# Mutating a minibinder against NADH dehydrogenase assembly factor 3

The target is NADH dehydrogenase [ubiquinone] 1 alpha subcomplex assembly factor 3 from Wickerhamomyces.

Target sequence: MFTLRSIPSLSRTFHTFKPFHKQNVMESLDVLSGVNPPLNNIQSILPNGFIFSEGISVQDKSCLLIANRILEFKPDYKIINGFIVEFTPNSLGFLKLINPLPDLFIIGLGSKSRLLSETNTRFFNELGIKLEISDSKAGVRNFNLLATERPNQIGGIFLPPNV

Starting binder: MKKVKELILDLRGVEADEELIKEVYKHLKENFGIKKLYVIQKDLDSGEIKNFEIKDDDYEIEEIESPDDEDVIKIIADGEPDEIKELLKN

Backbone model:
């Protein structure tokens, strides 16, 4: 199917820069041209990181995506029995200082489908933040889909895909 | 989207001293690769808003006229300095 590119809608979607292209990817129906170019797009996934639009990259580190910005992120965490991830409080405490926070964080926990620990889940829930947890590749795809429409309401935390 | 290495810390709700500012900056530098922190503070005696910056590896705090970047994420801290220090400690 068409990913970003080939399709249609030239009309209104691209009024910030236009000449021609498109990217338009379709996940189902989202060829509608009323959407701005994806400023929050994670363009490529590397084994050790991520490439964003305009050649910006984060490699050998995690990333925190918030308010249409990219922060490199070096959390302390452990992976329990290969499938539960728990970040230390030091790694997450900074989020309590951010105002406003996104309503939803998409969290990619590395190379496979893992769970976030109960302690960490409670930390986010107590801040009023909903969570969508997956491996990092699936999380990036979900972030690209959701954050394009609501860039200030959707945040992301992604461990490198090879973790 | 842009990769950022600078943040604004709004401490107008906190009686902060240099130690707190340095601790927050150290935390942000070590965990998020931040290289400069702008700080907004309210002088308790005069009520005047003052702006500072702390940057790089020398941790020198300098007064400035205003933060000069509208594309920077703003962090708003509130509460007691010791509560903020504890938040970042563990």
């Amino acid at each position: 199917m068409f990913t970003l590119r080939s399709i249609p809608s030239l009309s209104r979607t691209f009024h910030t820069f236009k000449p021609f292209h498109k990217q338009n990817v379709m996940e189902s129906l989202d060829v509608l041209s009323g959407v701005n170019p994806p400023l929050n797009n994670i363009q490529s996934i590397l084994p050790n990181g991520f490439i964003f639009s305009e050649g910006i990259s984060v490699q050998d580190k995690s990333c925190l995506l918030i308010a249409n910005r990219i922060l490199e992120f070096k959390p302390d965490y452990k992976i329990i029995n290969g499938f539960i991830v728990e970040f230390t409080p030091n790694s997450l405490g900074f989020l309590k200082l951010i105002n406003p926070l996104p309503d939803l964080f998409i969290i990619g926990l590395g190379s496979k489908s893992r769970l976030l620990s109960e302690t960490n889940t409670r930390f986010f829930n107590e801040l009023g933040i909903k969570l969508e947890i997956s491996d990092s590749k699936a999380g990036v795809r979900n972030f690209n889909l959701l954050a394009t429409e609501r860039p200030n309401q959707i945040g992301g935390i992604f461990l490198p895909p090879n973790v | 989207m842009k990769k950022v290495k600078e943040l604004i810390l709004d401490l107008r709700g906190v009686e902060a001293d240099e130690e707190l500012i340095k601790e927050v900056y150290k935390h942000l530098k070590e965990n998020f690769g931040i290289k400069k922190l702008y700080v907004i503070q309210k002088d308790l005696d005069s009520g005047e808003i003052k702006n500072f910056e702390i940057k790089d590896d020398d941790y020198e705090i300098e007064e400035i006229e205003s933060p000069d970047d509208e594309d920077v994420i703003k962090i708003i801290a509130d509460g007691e300095p010791d509560e903020i220090k504890e938040l970042l400690k563990n």

All structures and binding effects here are predicted from computer models, not measured.

## Met1→Trp and Val4→Gln

If the binder is given Met1→Trp and Val4→Gln, it will likely bind the target worse. Met1 nestles among target residues including Leu65, Ile70 and Phe143, whereas tryptophan finds no lasting partner. Gln4 meets target Ile56 but gives up valine's contacts with Arg69 and Leu71 and its backbone hydrogen bond to Ile70. Either mutation could be responsible, and neither is kept.

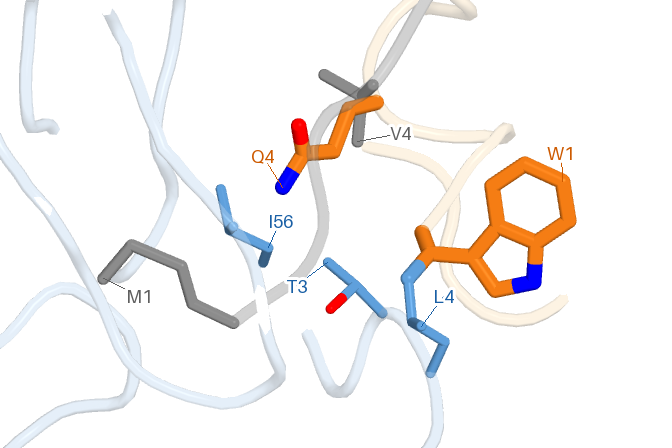
Met1→Trp and Val4→Gln near target Thr3, Leu4 and Ile56, with the old binder overlaid on the new pose (old side chains gray, new orange, target blue). Here and below, any dashes link polar atoms that lie close in one sampled model; only those that persist from model to model count as bonds in the text.

## Asn31→Leu

Were the binder to take on Asn31→Leu, the predicted result would be improved binding. This position in the first helix keeps its backbone hydrogen bond to target Lys74 and, as the binder resettles, gains contacts with Phe73, Ser91 and Phe94. Nonpolar leucine probably suits the aromatic rings better than an amide does. The mutation is carried forward.

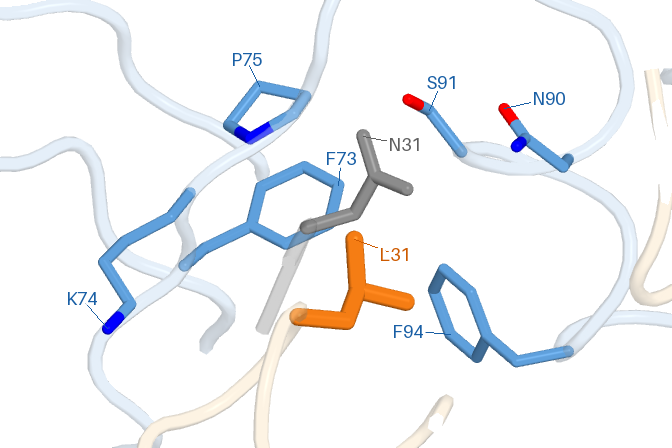
Asn31→Leu beside target Phe73, Lys74, Ser91 and Phe94.

## Lys3→Leu

Predicted affinity following Lys3→Leu increases over the best design so far. In the N-terminal loop, lysine forms a salt bridge with target Glu72 and a hydrogen bond to the Ser57 backbone. Leucine loses both but still lies against Ile56 and Ile70, suggesting that covering these isoleucines with an uncharged side chain is worth more. Leu3 is kept.

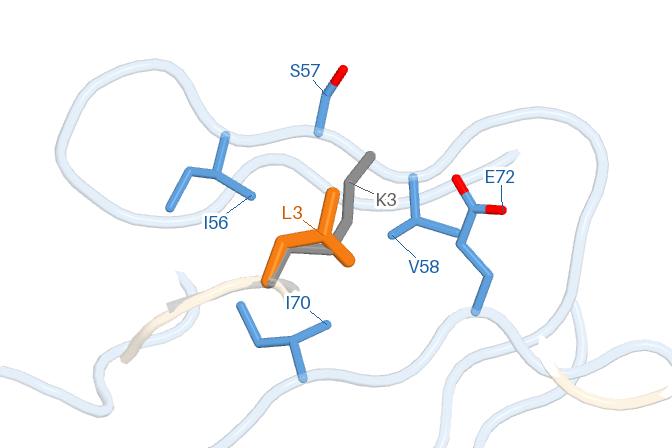
Lys3→Leu with target Ile56, Ser57, Ile70 and Glu72.

## Phe32→Leu and Asp71→Asn

Of the best design so far and the variant with Phe32→Leu and Asp71→Asn, the better predicted binder is the variant. Leu32 lets go of target Leu64 but retains Leu71, Phe73 and Phe94. Asn71 loses the salt bridge to target Arg69 while preserving a backbone hydrogen bond. Elsewhere, binder Glu30 and Asn90 gain hydrogen bonds to target Lys74 and Thr88, respectively. The credit cannot be divided, and both mutations stay.

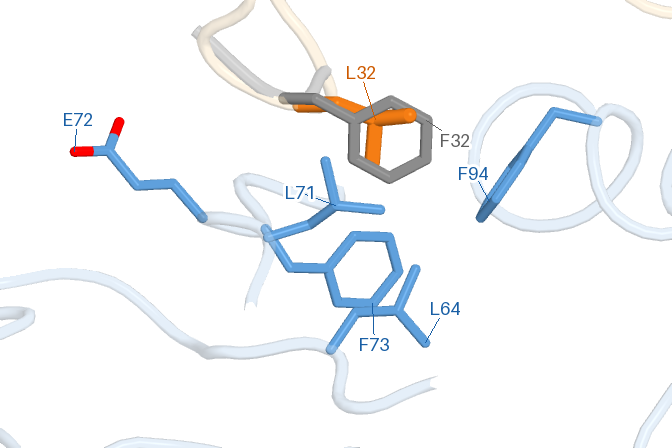
Phe32→Leu among target Leu64, Leu71, Phe73 and Phe94.

## Leu87→Ile

For the Leu87→Ile variant, predicted affinity holds about steady. From the binder's second helix, both isomers touch target Gly93, Lys96 and Leu97, so branching seems to matter little here. Binder Asn90 parts from target Thr88 at no evident cost. Leu87 remains.

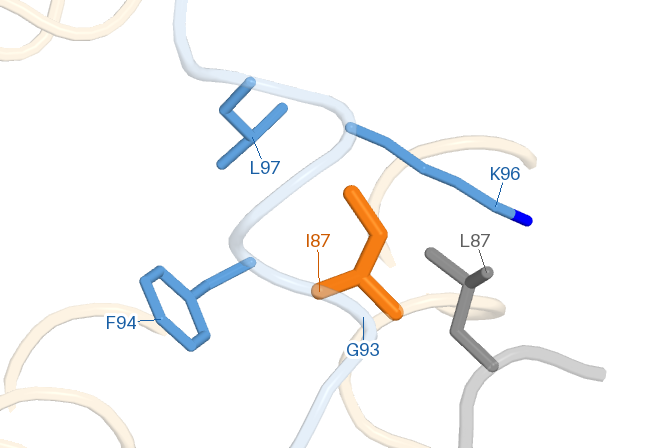
Leu87→Ile facing target Gly93, Lys96 and Leu97.

## Lys5→Pro, Ile34→Ser and Asn90→Gln

If the binder is given Lys5→Pro, Ile34→Ser and Asn90→Gln, it will likely bind far worse. Pro5 forfeits the salt bridge to target Glu72, Ser34 loses a faint contact with Leu71, and Gln90 trades Thr88 for Pro89. The binder moves, and its Val4 loses the backbone bond to target Ile70. Proline's rigid ring may distort the N-terminal segment, though its effect is not isolated. All three are discarded.

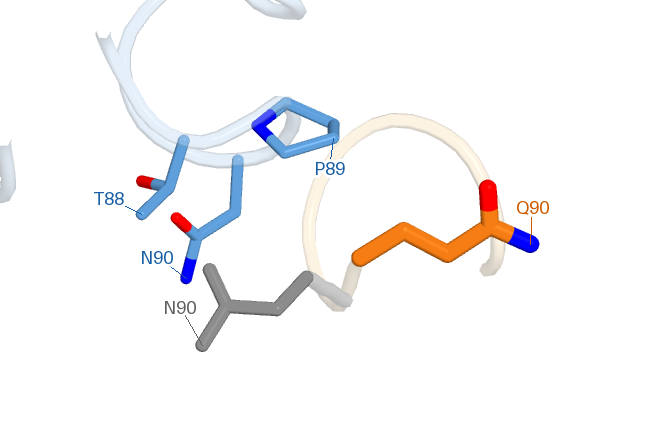
Asn90→Gln near target Thr88, Pro89 and Asn90.

## Leu7→Lys and Ile84→Leu

Were the binder to take on Leu7→Lys and Ile84→Leu, the expected result would be a large loss of binding. Position 84 only grazes target Leu97 either way. Lys7, in the first strand, lies closer to target Leu71 than leucine does, but the binder shifts, separating its Val4 from Leu71 and its Lys5 from Glu72. A charge in nonpolar surroundings is a plausible, unproven cause. Neither mutation is kept.

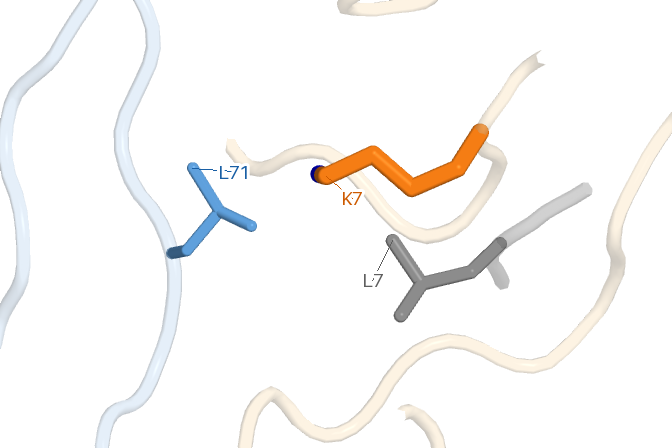
Leu7→Lys beside target Leu71.

## Leu31→Tyr

Predicted affinity following Leu31→Tyr decreases relative to the best design so far. Tyrosine keeps the backbone bond to target Lys74 but leaves Phe73 and Phe94, lying against Asn90 and Ser91 instead. Binder Glu30 also approaches the like-charged target Asp76. The ring may be too bulky for the space leucine fills, and Leu31 stays.

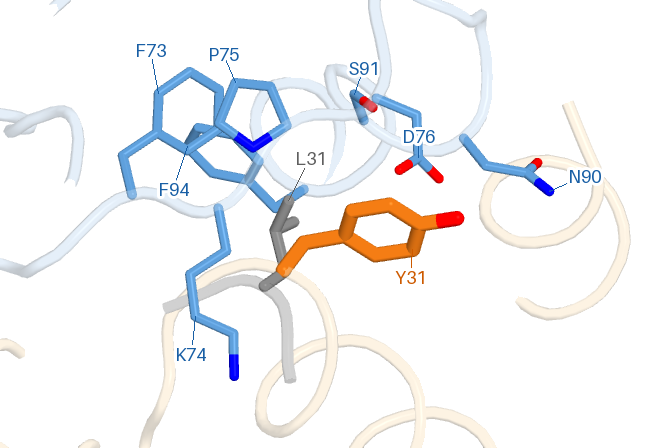
Leu31→Tyr with target Phe73, Asp76, Asn90, Ser91 and Phe94.

## Leu31→Thr

Between the best design so far and the Leu31→Thr variant, the prediction favors the former. Threonine reaches both target phenylalanines but misses Ser91, and in the altered pose binder Leu87 loses target Gly93 and Leu97. Taken with asparagine and tyrosine, this suggests that position 31 needs a medium-sized, fully nonpolar side chain. Leucine is retained.

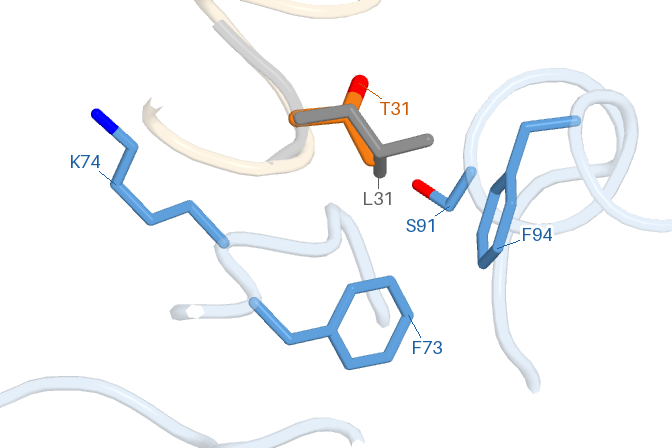
Leu31→Thr near target Phe73, Ser91 and Phe94, with the old binder overlaid on the new pose.

## Leu3→Ser

For the Leu3→Ser variant, predicted affinity declines sharply. Serine only brushes target Ile56 and Ile70, and the binder's C-terminal end also loses hydrogen bonds. Leucine and the original lysine both have enough hydrocarbon to cover these isoleucines, which short, polar serine probably leaves exposed. Leu3 stays.

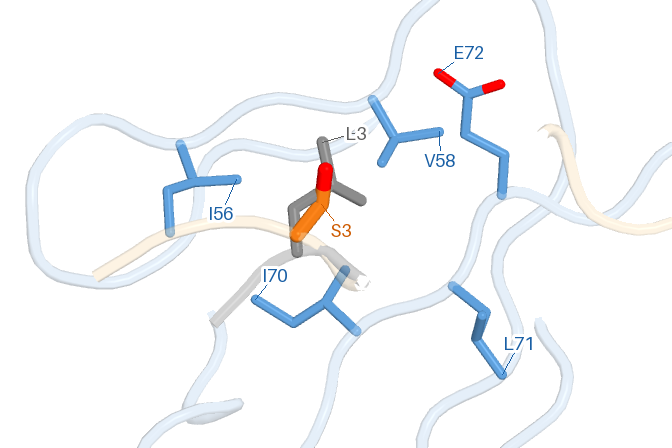
Leu3→Ser opposite target Ile56 and Ile70.

## His27→Ser

If the binder is given His27→Ser, it will likely bind about as well as before. Histidine, in the first helix, rests against target Asn90 and hydrogen-bonds to its backbone, while serine makes no lasting contact. The binder readjusts and its Leu88 gains target Phe94, which may compensate. His27 is retained.

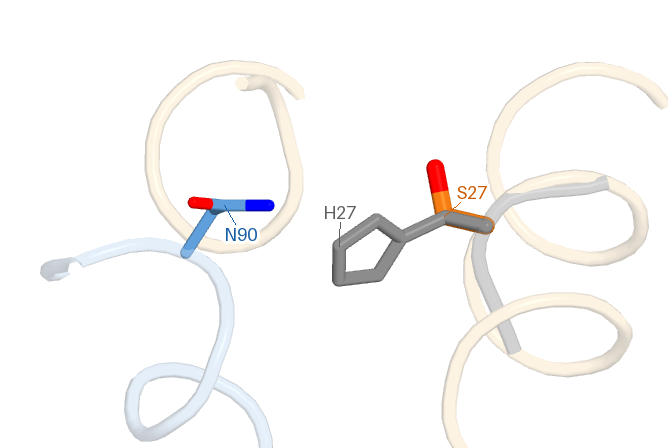
His27→Ser near target Asn90.

## Lys74→His, Ile75→Leu and Asn90→Leu

Were the binder to take on Lys74→His, Ile75→Leu and Asn90→Leu, the predicted result would be stronger binding. In the fourth strand, His74 adds a backbone hydrogen bond to target Asn99, and Leu75 keeps Leu97 while releasing Ile98. Leu90 abandons asparagine's hydrogen bonds to the target. Binder Leu7, Ile76 and Leu88 gain contacts with target Leu71, Asn99 and Phe94, respectively. The benefit may come from this closer overall fit, and all three mutations are carried forward.

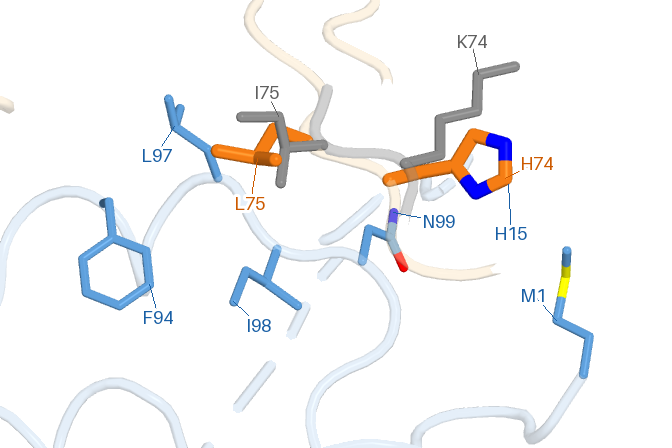
Lys74→His and Ile75→Leu near target Leu97, Ile98 and Asn99.

## Ile76→Ala

Predicted affinity following Ile76→Ala is roughly maintained against the best design so far. Alanine loses the contact with target Asn99 but preserves the backbone hydrogen bond to Leu97, suggesting that this strand position works mainly through its backbone. Ile76 stays.

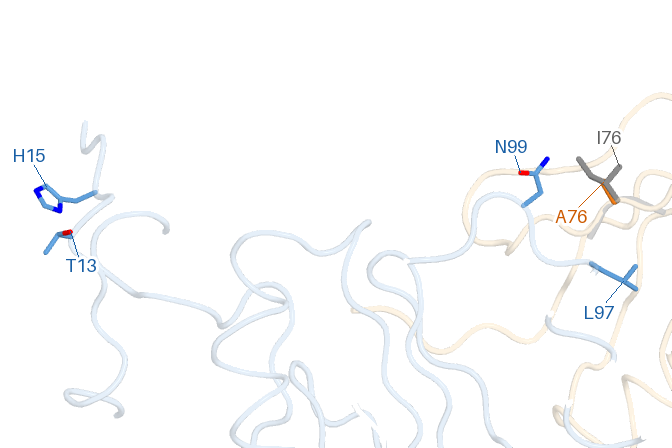
Ile76→Ala beside target Leu97 and Asn99.

## Leu3→Trp and Leu88→Ala

Of the best design so far and the variant with Leu3→Trp and Leu88→Ala, the former is predicted to bind better. Trp3 spreads beyond the target's two isoleucines to Ser57, Val58 and Glu72, but the binder shifts and its Met1 loses target Asn68, Arg69 and Phe143. Ala88 no longer reaches target Phe94 or Leu97. Excess bulk at one site or too little at the other could be the cause, and both mutations are dropped.

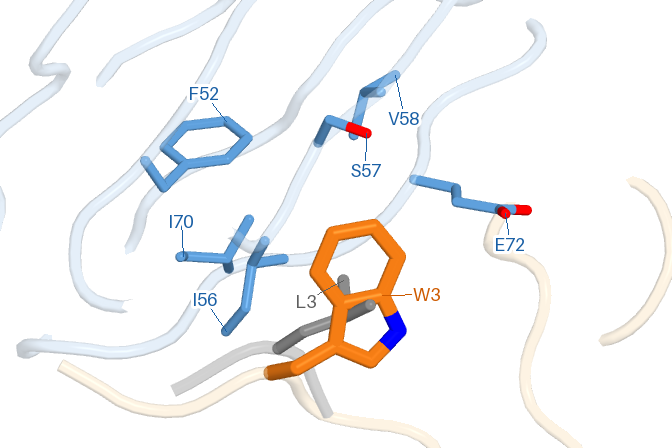
Leu3→Trp across target Ile56, Ser57, Val58, Ile70 and Glu72.

## Ile34→Lys, Glu70→His and Leu88→Met

For the variant with Ile34→Lys, Glu70→His and Leu88→Met, predicted affinity declines. Lys34 loses a marginal contact with target Leu71, His70 adds a backbone hydrogen bond to Arg69, and Met88 touches Phe94 and Leu97 as leucine does. These local changes explain little, but the binder's repositioning draws its Met1 away from target Leu65, Arg69 and Phe143. None is kept.

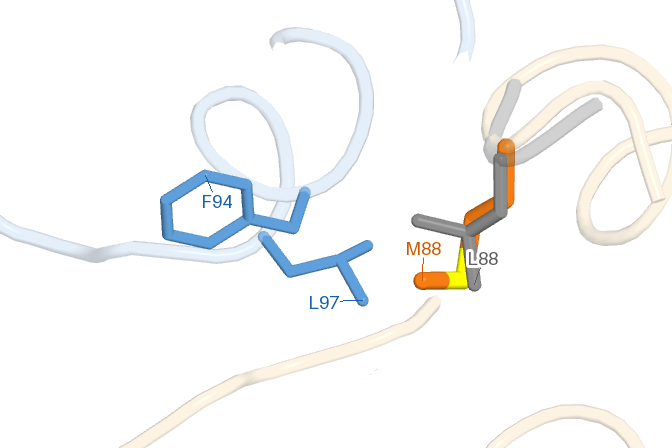
Leu88→Met against target Phe94 and Leu97, with the old binder overlaid on the new pose.

## His74→Phe, Leu87→Val and Lys89→His

If the binder is given His74→Phe, Leu87→Val and Lys89→His, it will likely bind much as before. Phe74 keeps the backbone bond to target Asn99 and adds Phe14. Val87 exchanges target Gly93 for Phe2 while retaining Lys96 and Leu97, and His89 touches Pro89 and Asn90 just as lysine does. The main contacts survive, which may explain the tie, and the mutations are not adopted.

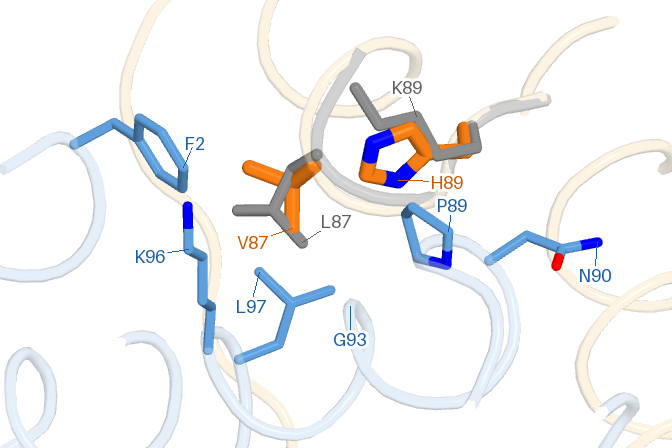
Leu87→Val and Lys89→His near target Phe2, Pro89, Asn90, Lys96 and Leu97, with the old binder overlaid on the new pose.

## The final design

The best design combines Lys3→Leu, Asn31→Leu, Phe32→Leu, Asp71→Asn, Lys74→His, Ile75→Leu and Asn90→Leu. Its interface is modelled with confidence, and it is predicted to bind far better than the starting binder.

Final sequence: MKLVKELILDLRGVEADEELIKEVYKHLKELLGIKKLYVIQKDLDSGEIKNFEIKDDDYEIEEIESPDDENVIHLIADGEPDEIKELLKL

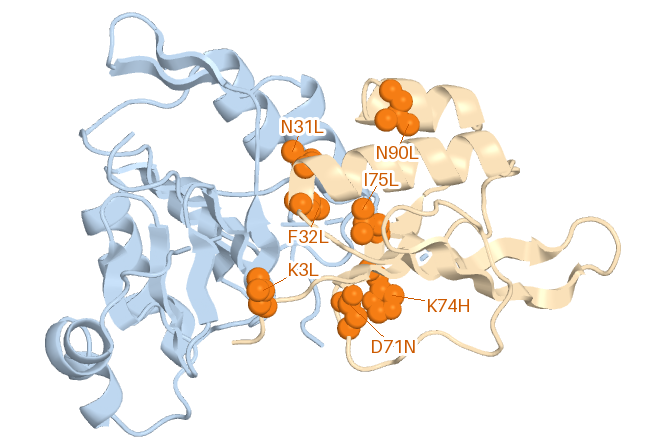
The final complex, with the target pale blue, the binder pale orange and side chains that differ from the start shown as orange spheres.

## What this target wants

The predictions favor medium-sized nonpolar side chains on the target's hydrophobic surface. The clearest cases are binder Leu3, over target Ile56 and Ile70, and binder Leu31, against target Phe73 and Phe94. Binder Met1 lies by target Leu65 and Phe143, while Val4, Leu7, Leu32, Leu75 and Leu88 cover the patch formed by target Leu71, Phe94 and Leu97. Backbone hydrogen bonds to target Ile70, Lys74, Leu97 and Asn99 complete the interface.

Binder positions 27, 76 and 87 tolerate the substitutions tried, and the salt bridges at positions 3 and 71 appear dispensable. The predictions disfavor serine at position 3, polar or bulky residues at 31 and, less certainly, mutations that dislodge the N-terminal segment or put a charge at position 7.